Designing a small binder for an Escherichia coli adhesin

The surface this binder covers is a stretch of beta strands and neighboring loops on an Escherichia coli adhesin for cattle intestine colonization. The binder, a 73-residue miniprotein, lays a helix and part of its own sheet against it. The structures and binding effects described here come from computer prediction, so they are informed guesses rather than measurements.

Target sequence: MNDVAGNPTSVSRVALVDATPPVVTINPVATDNVINTPEHTQAQIISGTVTGAQAGDIVTVTLNNSDYTTVVDGSGNWSLGVPASVVSGLVDGSYPVSVSVTDRAGNSGSQSLTVTVNTAAPLSALTALRAMM

Starting binder sequence: SNEDEFVKLVVEETYEQLEKLLKKGDSSDKKIIMSLKVSKSAYEKIKEYLKDNPNLELEYEDGILYIIYKKKN

Predicted starting complex, target first:
């Protein structure tokens, strides 16, 4: 039997058990994974790619114990907006950002990075300036 | 088109996330259930698909779409 009808059927997609997990990348947040004072009052984009994913595959991002969802686009990219109100509520500290993707076959891939919020001027710099006066 | 397919996928996932929230009984008054960068054209199409759902609110700012669950009282 040949497929001369030119019918791109969903059967070929449904019949395959694809055990290959998607591979997630995460772009640096705020350029260098540090949210400083100007960035702390802005929405932040968490974004990346997924190799081995299909458009519409679900991306879950965990930040500060909250889960956020986005989807993979037709080019293997994903992006998540974190609103300014959420970003500005993050006190100084380090926050793991965990990203997981589950494809339609149920395979999962994940990646993480750490984002640092640092909005305070160094106190030692202010103390040193006063000492030099 | 690639945009129209992406719009449908975003809408489908929005409904999946909303269904999960309603089933769990998670009871925040408002919660962001999805966000993503989209073109203004894609946002307008997504908005048209979702406009009649009283549990959803959409915000679009600086190329970022926020899809927000809104609890009914």
């Amino acid at each position: 039997m040949n497929d001369v009808a030119g019918n791109p059927t969903s059967v070929s997609r449904v019949a395959l058990v694809d055990a290959t997990p998607p591979v997630v990348t995460i772009n640096p947040v705020a350029t260098d994974n540090v949210i400083n004072t100007p960035e702390h009052t802005q929405a932040q984009i968490i974004s990346g790619t997924v190799t081995g994913a299909q458009a519409g595959d679900i991306v879950t991002v965990t930040l500060n114990n909250s889960d956020y969802t986005t989807v993979v686009d037709g080019s293997g990219n994903w992006s998540l907006g974190v609103p300014a109100s959420v970003v500005s509520g993050l006190v100084d500290g380090s926050y793991p950002v965990s990203v997981s993707v589950t494809d339609r076959a149920g395979n999962s891939g994940s990646q993480s990075l750490t984002v640092t919020v640092n909005t305070a001027a160094p106190l030692s710099a202010l103390t040193a300036l006063r000492a030099m006066m | 088109s690639n945009e129209d397919e992406f719009v449908k996928l975003v809408v489908e996932e929005t409904y999946e996330q909303l269904e999960k929230l309603l089933k769990k009984g998670d009871s925040s008054d408002k919660k962001i259930i999805m966000s993503l960068k989209v073109s203004k054209s894609a946002y307008e199409k997504i908005k048209e698909y979702l406009k009649d759902n009283p549990n959803l609110e959409l915000e679009y700012e600086d190329g970022i779409l926020y899809i927000i669950y809104k609890k009914k009282n």

At the start, the binder's first helix rests Phe6 on target Val71 and Asp73, Leu9 on Ala55 and Gly56, Glu13 on Ile58, Thr69 and Val71, and Gln17 on Thr69. In its first strand, Met34 covers target Thr69 and Thr70, Ser35 hydrogen-bonds with Thr69, Thr70 and Gly81, and Lys37 meets Ser79. In its third strand, Ile64 touches target Ile45 and Gly81, and Tyr66 lies on Gly81 and Pro83. Binder Ile32, in a loop, also touches that proline.

Each design mutates the running best, initially the starting binder. Mutated residues are always the binder's.

Problem: How should a design with phenylalanine in place of Leu9, threonine in place of Ser35 and glutamate in place of Tyr66 rank against the running best in predicted binding?

Solution: Far below it. No reliable bound arrangement emerges, so the new contacts are unknown. Extra bulk at the hydrogen-bonding serine, or a charge where a ring covered target Pro83, could be responsible, but the mutations cannot be separated.

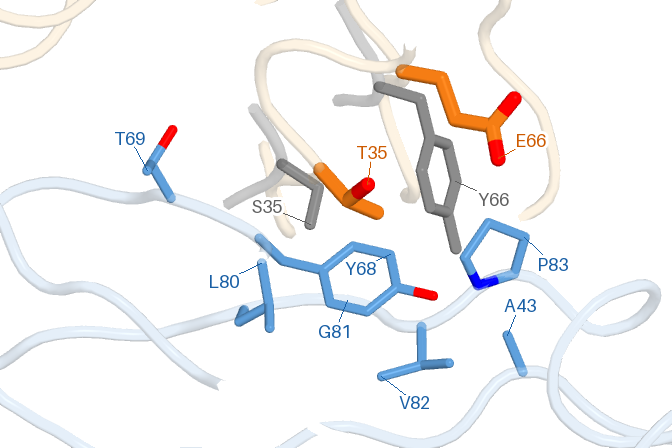
Threonine in place of Ser35 and glutamate in place of Tyr66 near target Thr69, Gly81 and Pro83, with old side chains gray, new ones orange and target residues blue. Each close-up shows one of several predicted models, with close polar atoms joined by dashes; the discussion ignores those that don't recur across predictions.

Problem: Should we expect asparagine in place of Glu13 and tryptophan in place of Leu36 to leave binding intact, or change it?

Solution: Change it, much for the worse, with no dependable placement of the binder. Asparagine may be too short to cover target Ile58 and Val71, or tryptophan too large for a first-strand position that only grazed the target.

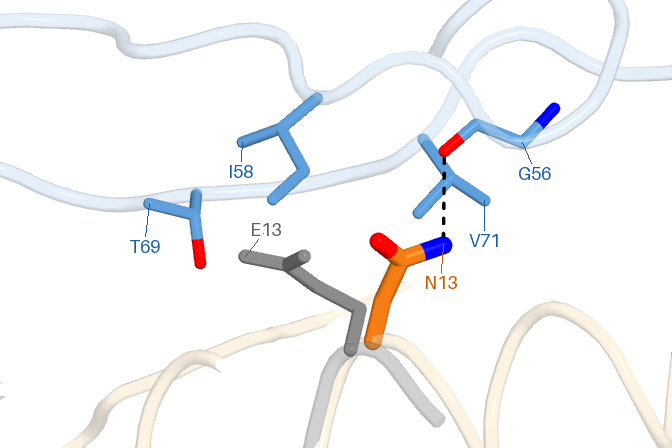
Asparagine in place of Glu13, with target Ile58, Thr69 and Val71.

Problem: Arginine in place of Glu13 and valine in place of Leu36: keep or toss?

Solution: Keep; predicted binding improves greatly, making this the running best. Arg13 still lies against target Ile58 and Val71, leaves Thr69, and hydrogen-bonds to the backbone of Gly56. Its long stem and hydrogen-donating tip plausibly suit this spot, despite the like charge of target Arg104 nearby. Val36 makes little contact, though it may share the credit.

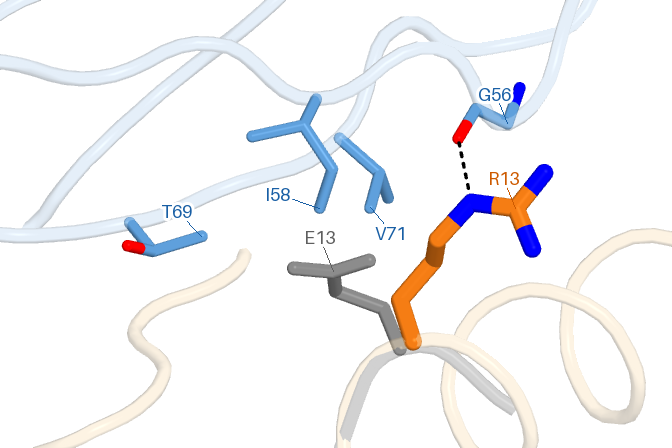
Arginine in place of Glu13, with target Gly56, Ile58 and Val71.

Problem: Where should phenylalanine in place of Leu9 and glutamine in place of Tyr66 rank against the running best?

Solution: Below it in predicted binding. Phe9 touches the same target residues as leucine, while Gln66 keeps Pro83 but loses Gly81. Binder Ile32 also slips off Pro83, so thinner cover on this patch may be the cost.

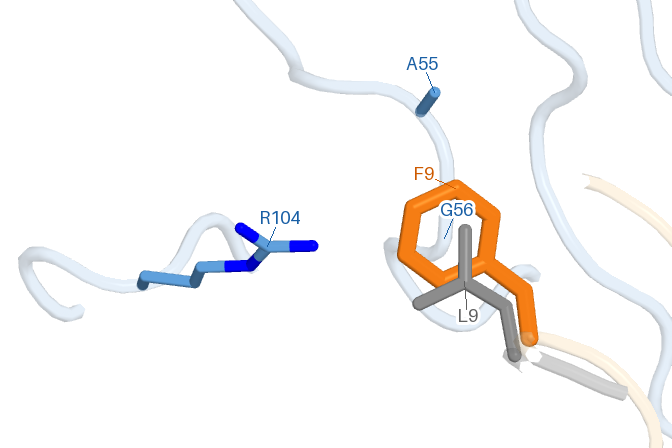
Phenylalanine in place of Leu9, with target Ala55 and Gly56.

Problem: Should we expect glycine in place of Lys30 and threonine in place of Ile64 to change binding?

Solution: Yes, for the better, and both carry forward. The contacts do not explain it: loop position 30 has no lasting hold on the target before or after, and Thr64 only brushes target Ile45 and Gly81, where isoleucine sat firmly.

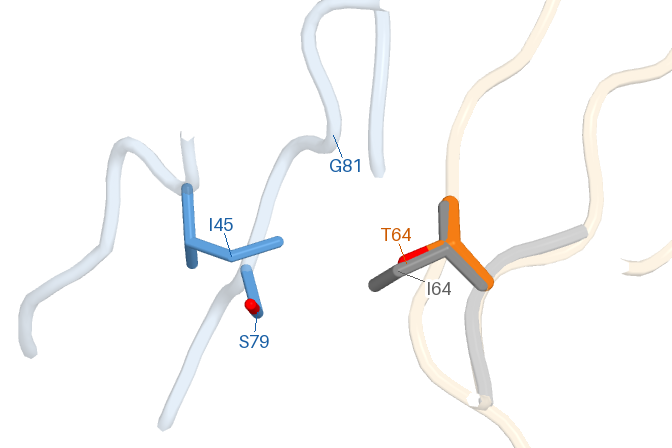
Threonine in place of Ile64, with target Ile45 and Gly81.

Problem: Arginine in place of Lys37 and valine in place of Tyr66: keep or toss?

Solution: Either; predicted binding is about the same, so the running best stays. Arg37 adds contact with target Ile45 and Leu80 and pairs its backbone with Ser79, while little Val66 loses Gly81 and hardly reaches Pro83. A gain may be offsetting a loss.

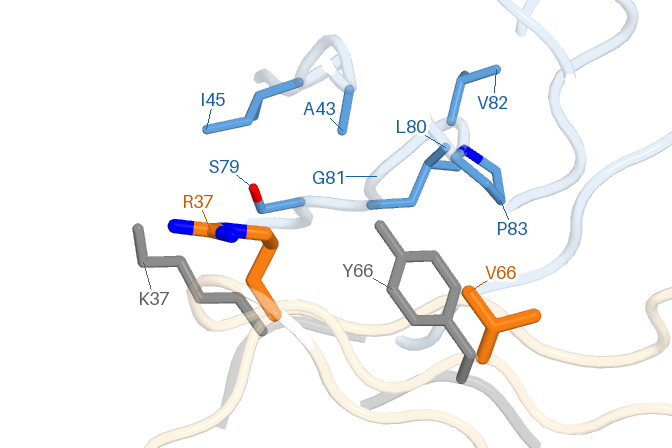
Arginine in place of Lys37 and valine in place of Tyr66, with target Ile45, Ser79 and Pro83.

Problem: How should arginine in place of Gln17 and isoleucine in place of Val36 rank in predicted binding?

Solution: Below the running best. Arg17 adds a hydrogen bond to target Thr69 and Ile36 settles against Thr70, while binder Ser35 loses a contact with target Leu80. The added contacts bring no net benefit, for no clear reason.

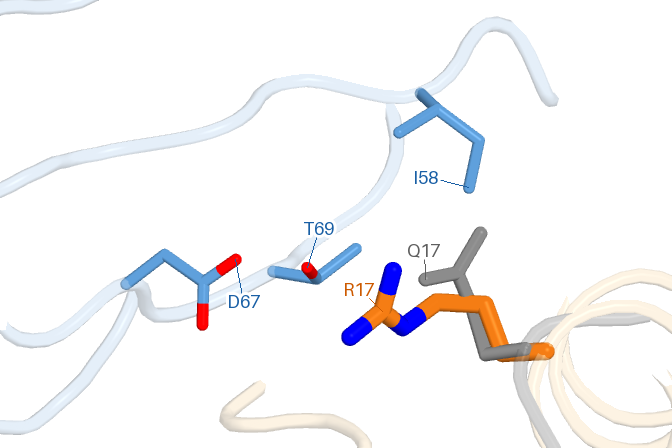
Arginine in place of Gln17, with target Ile58, Asp67 and Thr69.

Problem: Should we expect threonine in place of Val10 and tyrosine in place of Ser35 to leave binding intact?

Solution: No, the prediction is far worse and offers no trustworthy complex. Val10, in the helix, only grazed target Val71. Ser35 sat tightly among target Thr69, Thr70, Leu80 and Gly81, where a ring would probably prevent the backbones from pairing.

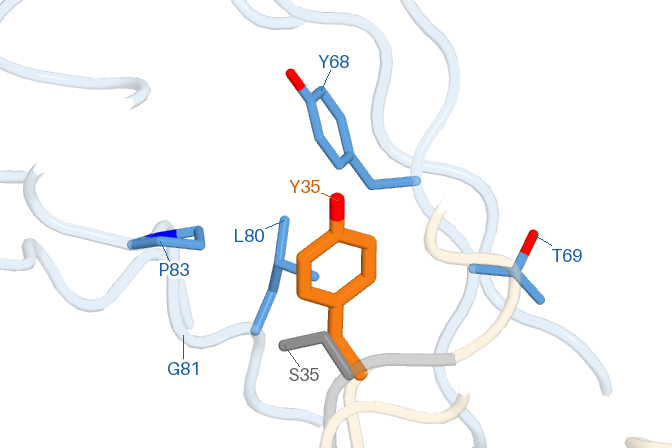
Tyrosine in place of Ser35, with target Thr69, Leu80 and Gly81.

Problem: Isoleucine in place of Leu9 and leucine in place of Tyr66: keep or toss?

Solution: Toss; predicted binding worsens. Ile9 retains target Ala55 and Gly56, but Leu66 holds Pro83 without Gly81. A flat ring may cover a glycine, which has no side chain, better than a branched group does.

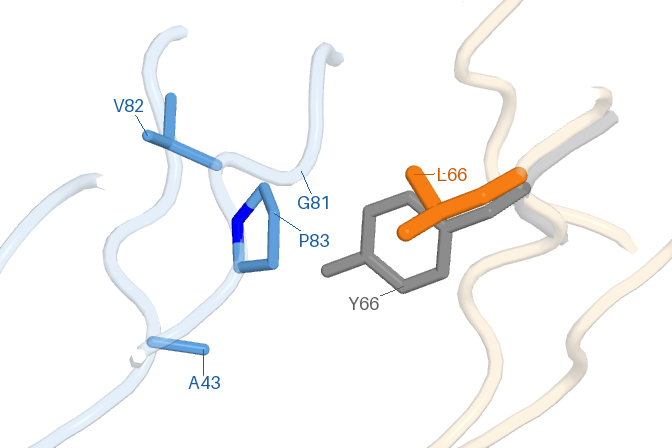
Leucine in place of Tyr66, with target Gly81 and Pro83.

Problem: Where should leucine in place of Ile33, arginine in place of Lys37 and isoleucine in place of Thr64 rank against the running best?

Solution: Above it in predicted binding, so all three carry forward. The restored Ile64 presses on target Ile45, a natural hydrophobic match. In the first strand, Leu33 skims target Thr69 as isoleucine did, and Arg37 only brushes Ile45 and Ser79. Isoleucine's return hints that the earlier gain came from Gly30, though no design isolates it.

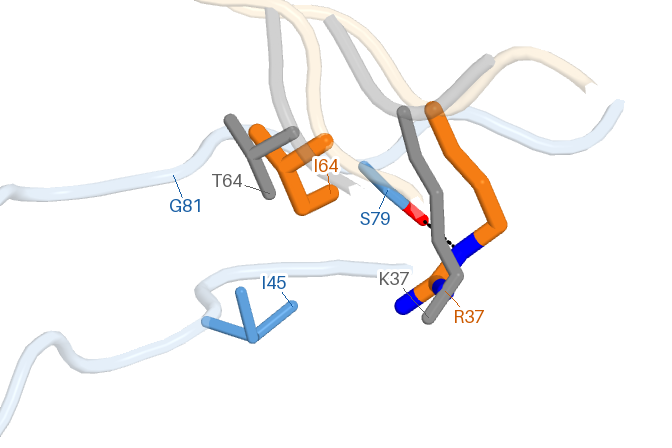
Arginine in place of Lys37 and isoleucine in place of Thr64, with target Ile45, Ser79 and Gly81.

Problem: Should we expect glycine in place of Val36, lysine in place of Arg37 and phenylalanine in place of Tyr66 to change binding?

Solution: Yes, for the worse. Phe66 keeps target Gly81 and Pro83 and adds Val82, and Lys37 gains a backbone hydrogen bond to Ser79, so lost contacts are no explanation. Flexible Gly36 may loosen the binder's strand.

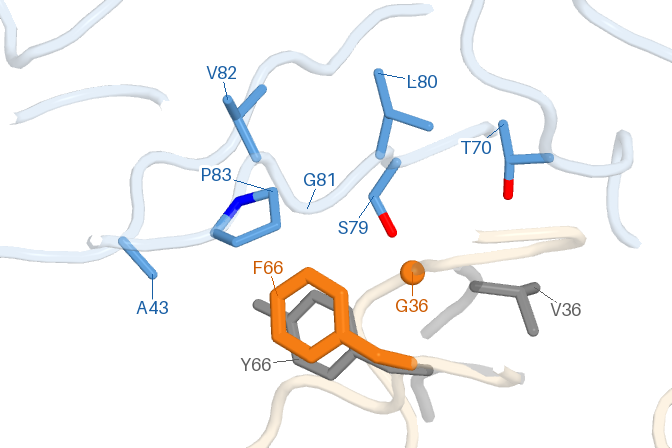
Phenylalanine in place of Tyr66 and glycine in place of Val36, with target Thr70, Gly81, Val82 and Pro83.

Problem: Phenylalanine in place of both Leu9 and Arg13: keep or toss?

Solution: Toss; predicted binding worsens sharply. Phe9 keeps leucine's partners, and Phe13 covers target Ile58, Thr69 and Val71 but cannot hydrogen-bond to Gly56. Binder Gln17 and Met34 also lose target Thr69. Hydrophobic bulk seems a poor substitute for arginine's polar tip.

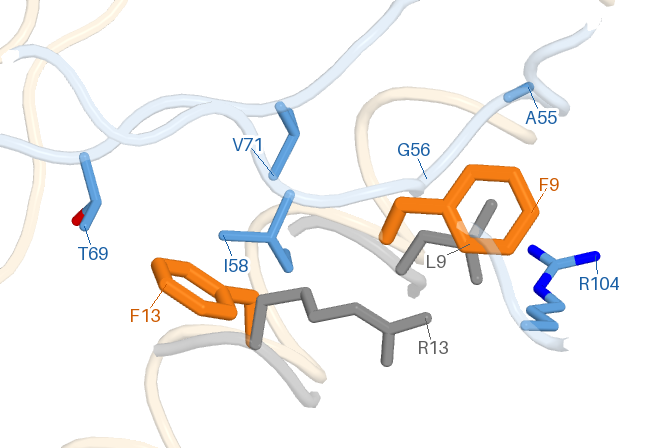
Phenylalanine in place of Arg13 and Leu9, with target Ala55, Gly56, Ile58 and Val71.

Problem: How should phenylalanine in place of Met34 and histidine in place of Tyr66 rank in predicted binding?

Solution: Far below the running best. Phe34 adds target Thr70 to methionine's Thr69 and Val71, and His66 keeps Gly81 and Pro83. The contacts barely account for the drop; perhaps a rigid ring fits less well than pliable methionine, or histidine is too polar.

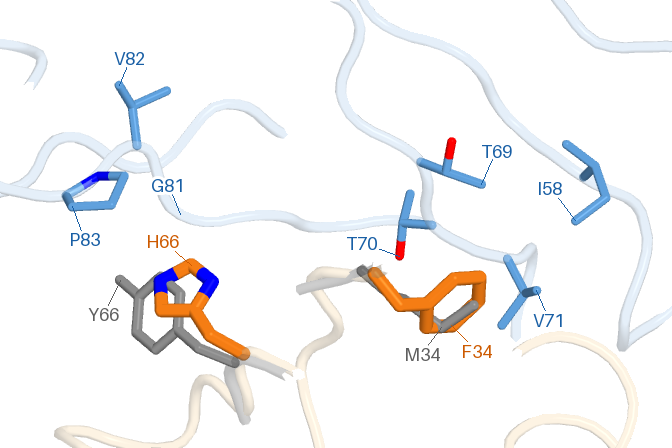
Phenylalanine in place of Met34 and histidine in place of Tyr66, with target Thr69, Val71, Gly81 and Pro83.

Problem: Should we expect isoleucine in place of Leu33, lysine in place of Arg37 and phenylalanine in place of Tyr69 to leave binding intact?

Solution: No, it is predicted to weaken. Position 33 still skims target Thr69, and binder position 69, in the third strand, has no stable contact either way. Lys37 pairs its backbone with target Ser79, while binder Ser35 rests less closely on Gly81. The cause is unclear.

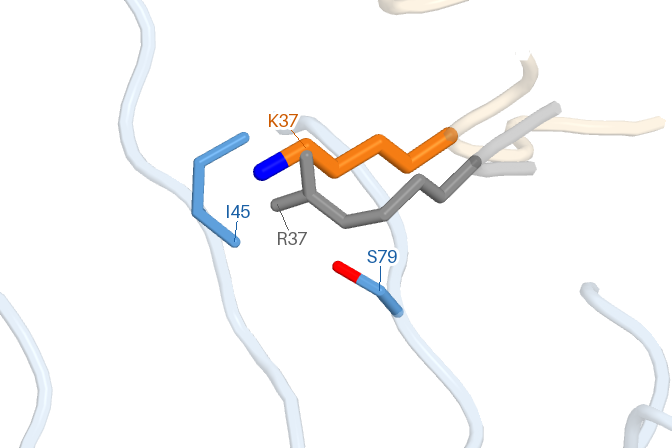
Lysine in place of Arg37, with target Ile45 and Ser79.

Problem: Tyrosine in place of Phe6 and serine in place of Gln17: keep or toss?

Solution: Either; predicted binding hardly moves, and the running best stays. Tyr6 keeps target Val71 and Asp73 and adds Val72, while the shorter Ser17 loses Thr69. Both positions may be tolerant, or the effects may cancel.

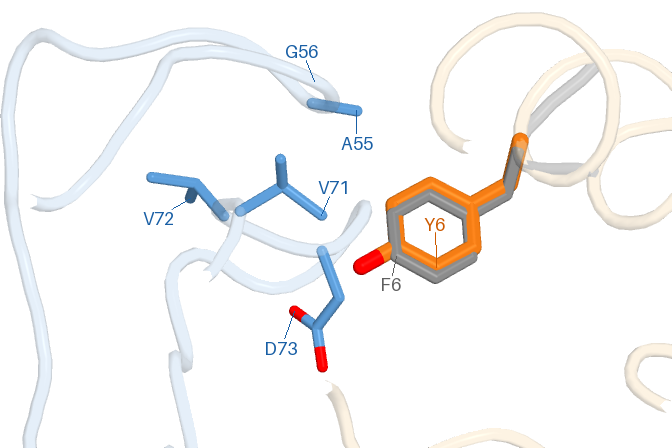
Tyrosine in place of Phe6, with target Val71, Val72 and Asp73.

Problem: Where should leucine in place of Met34 and asparagine in place of Arg37 rank in predicted binding?

Solution: Below the running best. Leu34 adds target Thr70, and Asn37 hydrogen-bonds to Ser79 through both backbone and side chain. However, binder Gln17 leaves target Thr69 and binder Ser35 sits less snugly on Gly81, suggesting a small, unhelpful shift in fit.

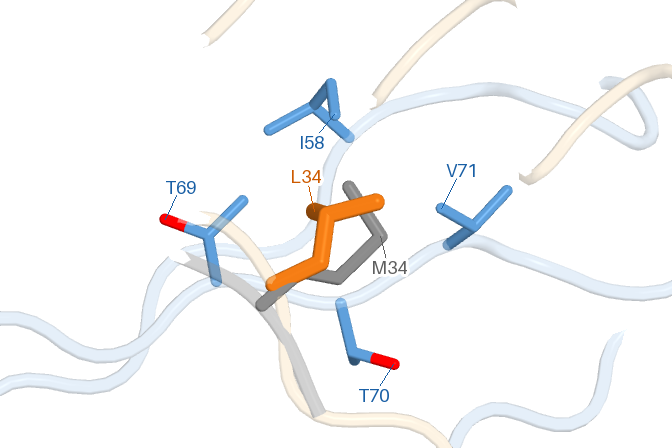
Leucine in place of Met34, with target Thr69, Thr70 and Val71.

Problem: Should we expect phenylalanine in place of Val10 and tyrosine in place of Met34 to change binding?

Solution: Yes, greatly for the worse, and no credible bound structure appears. Both original residues lay near target Val71, so two large rings may crowd that spot.

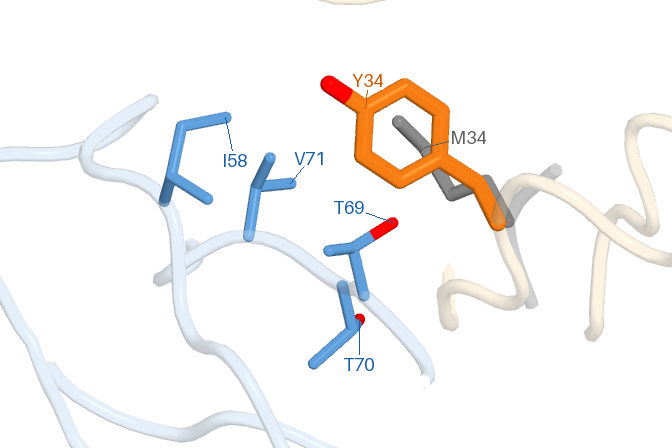
Tyrosine in place of Met34, with target Thr69, Thr70 and Val71.

Problem: Glutamine in place of Leu33 and leucine in place of Val36: keep or toss?

Solution: Toss; predicted binding worsens. Gln33 gains a backbone hydrogen bond to target Thr69, but binder Met34 loses its contact there. Leu36 touches as little as valine did, so any preference for valine may reflect how it supports the strand.

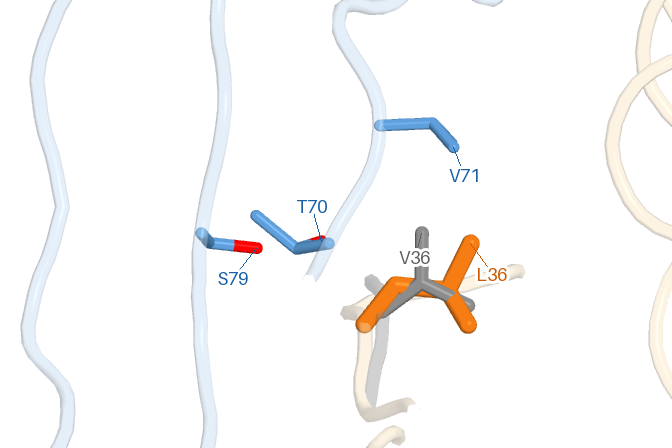
Leucine in place of Val36, with target Thr70, Val71 and Ser79.

Problem: How should arginine in place of Lys31 and valine in place of Tyr66 rank in predicted binding?

Solution: Far below the running best. Loop residue 31 loses its faint contact with target Asp67, and Val66 touches Pro83 but not Gly81. Valine here was tolerated earlier, when it arrived together with Arg37, so its cost may depend on context, or Arg31 may contribute.

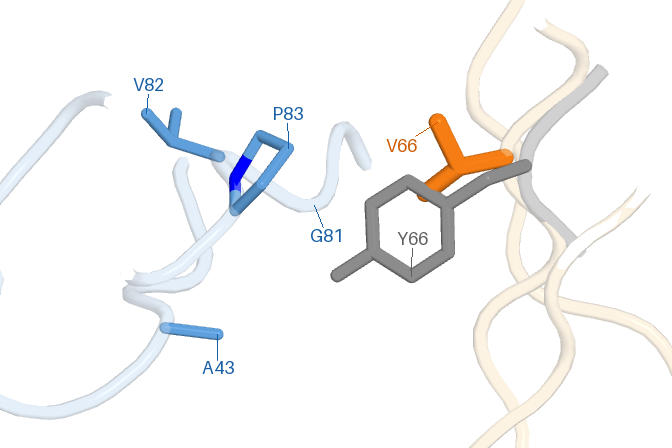
Valine in place of Tyr66, with target Gly81, Val82 and Pro83.

The best design overall carries Arg13, Gly30, Leu33, Val36 and Arg37. It has a confidently modelled interface and is predicted to bind far better than the starting binder.

Final binder sequence: SNEDEFVKLVVERTYEQLEKLLKKGDSSDGKILMSVRVSKSAYEKIKEYLKDNPNLELEYEDGILYIIYKKKN

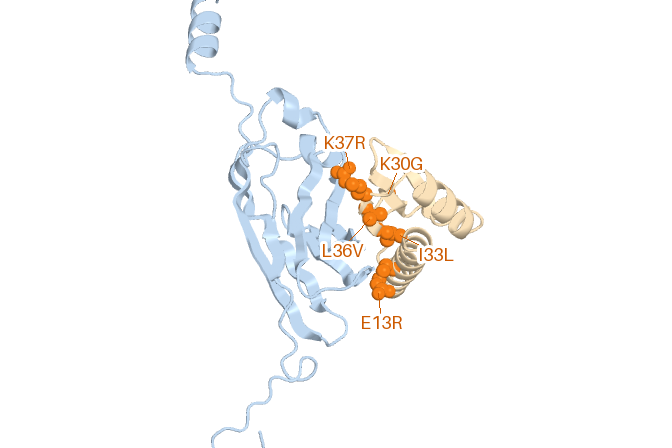
The final complex, with the target pale blue, the binder pale orange and side chains that differ from the start as orange spheres.

What does this target want? Since mutations always came in groups, the lessons are inferences. Along the binder's helix, the predictions favor an aromatic ring at position 6 over target Val71 and Asp73, leucine at 9 over Ala55 and Gly56, and arginine at 13, lying across Ile58 and Val71 and bonding to the Gly56 backbone.

In the binder's sheet, they favor flexible methionine at 34 and small serine at 35, whose backbone pairs with target Thr69, followed by valine and arginine, which touch only lightly. Isoleucine at 64 suits target Ile45, though threonine is tolerated, and tyrosine at 66 covers Gly81 and Pro83.

The predictions discourage rings at binder positions 13, 34 and 35, and no design that replaces Tyr66 improves on the running best. They also warn against chasing hydrogen bonds alone, since designs that add them at target Thr69 or Ser79 repeatedly fail to improve.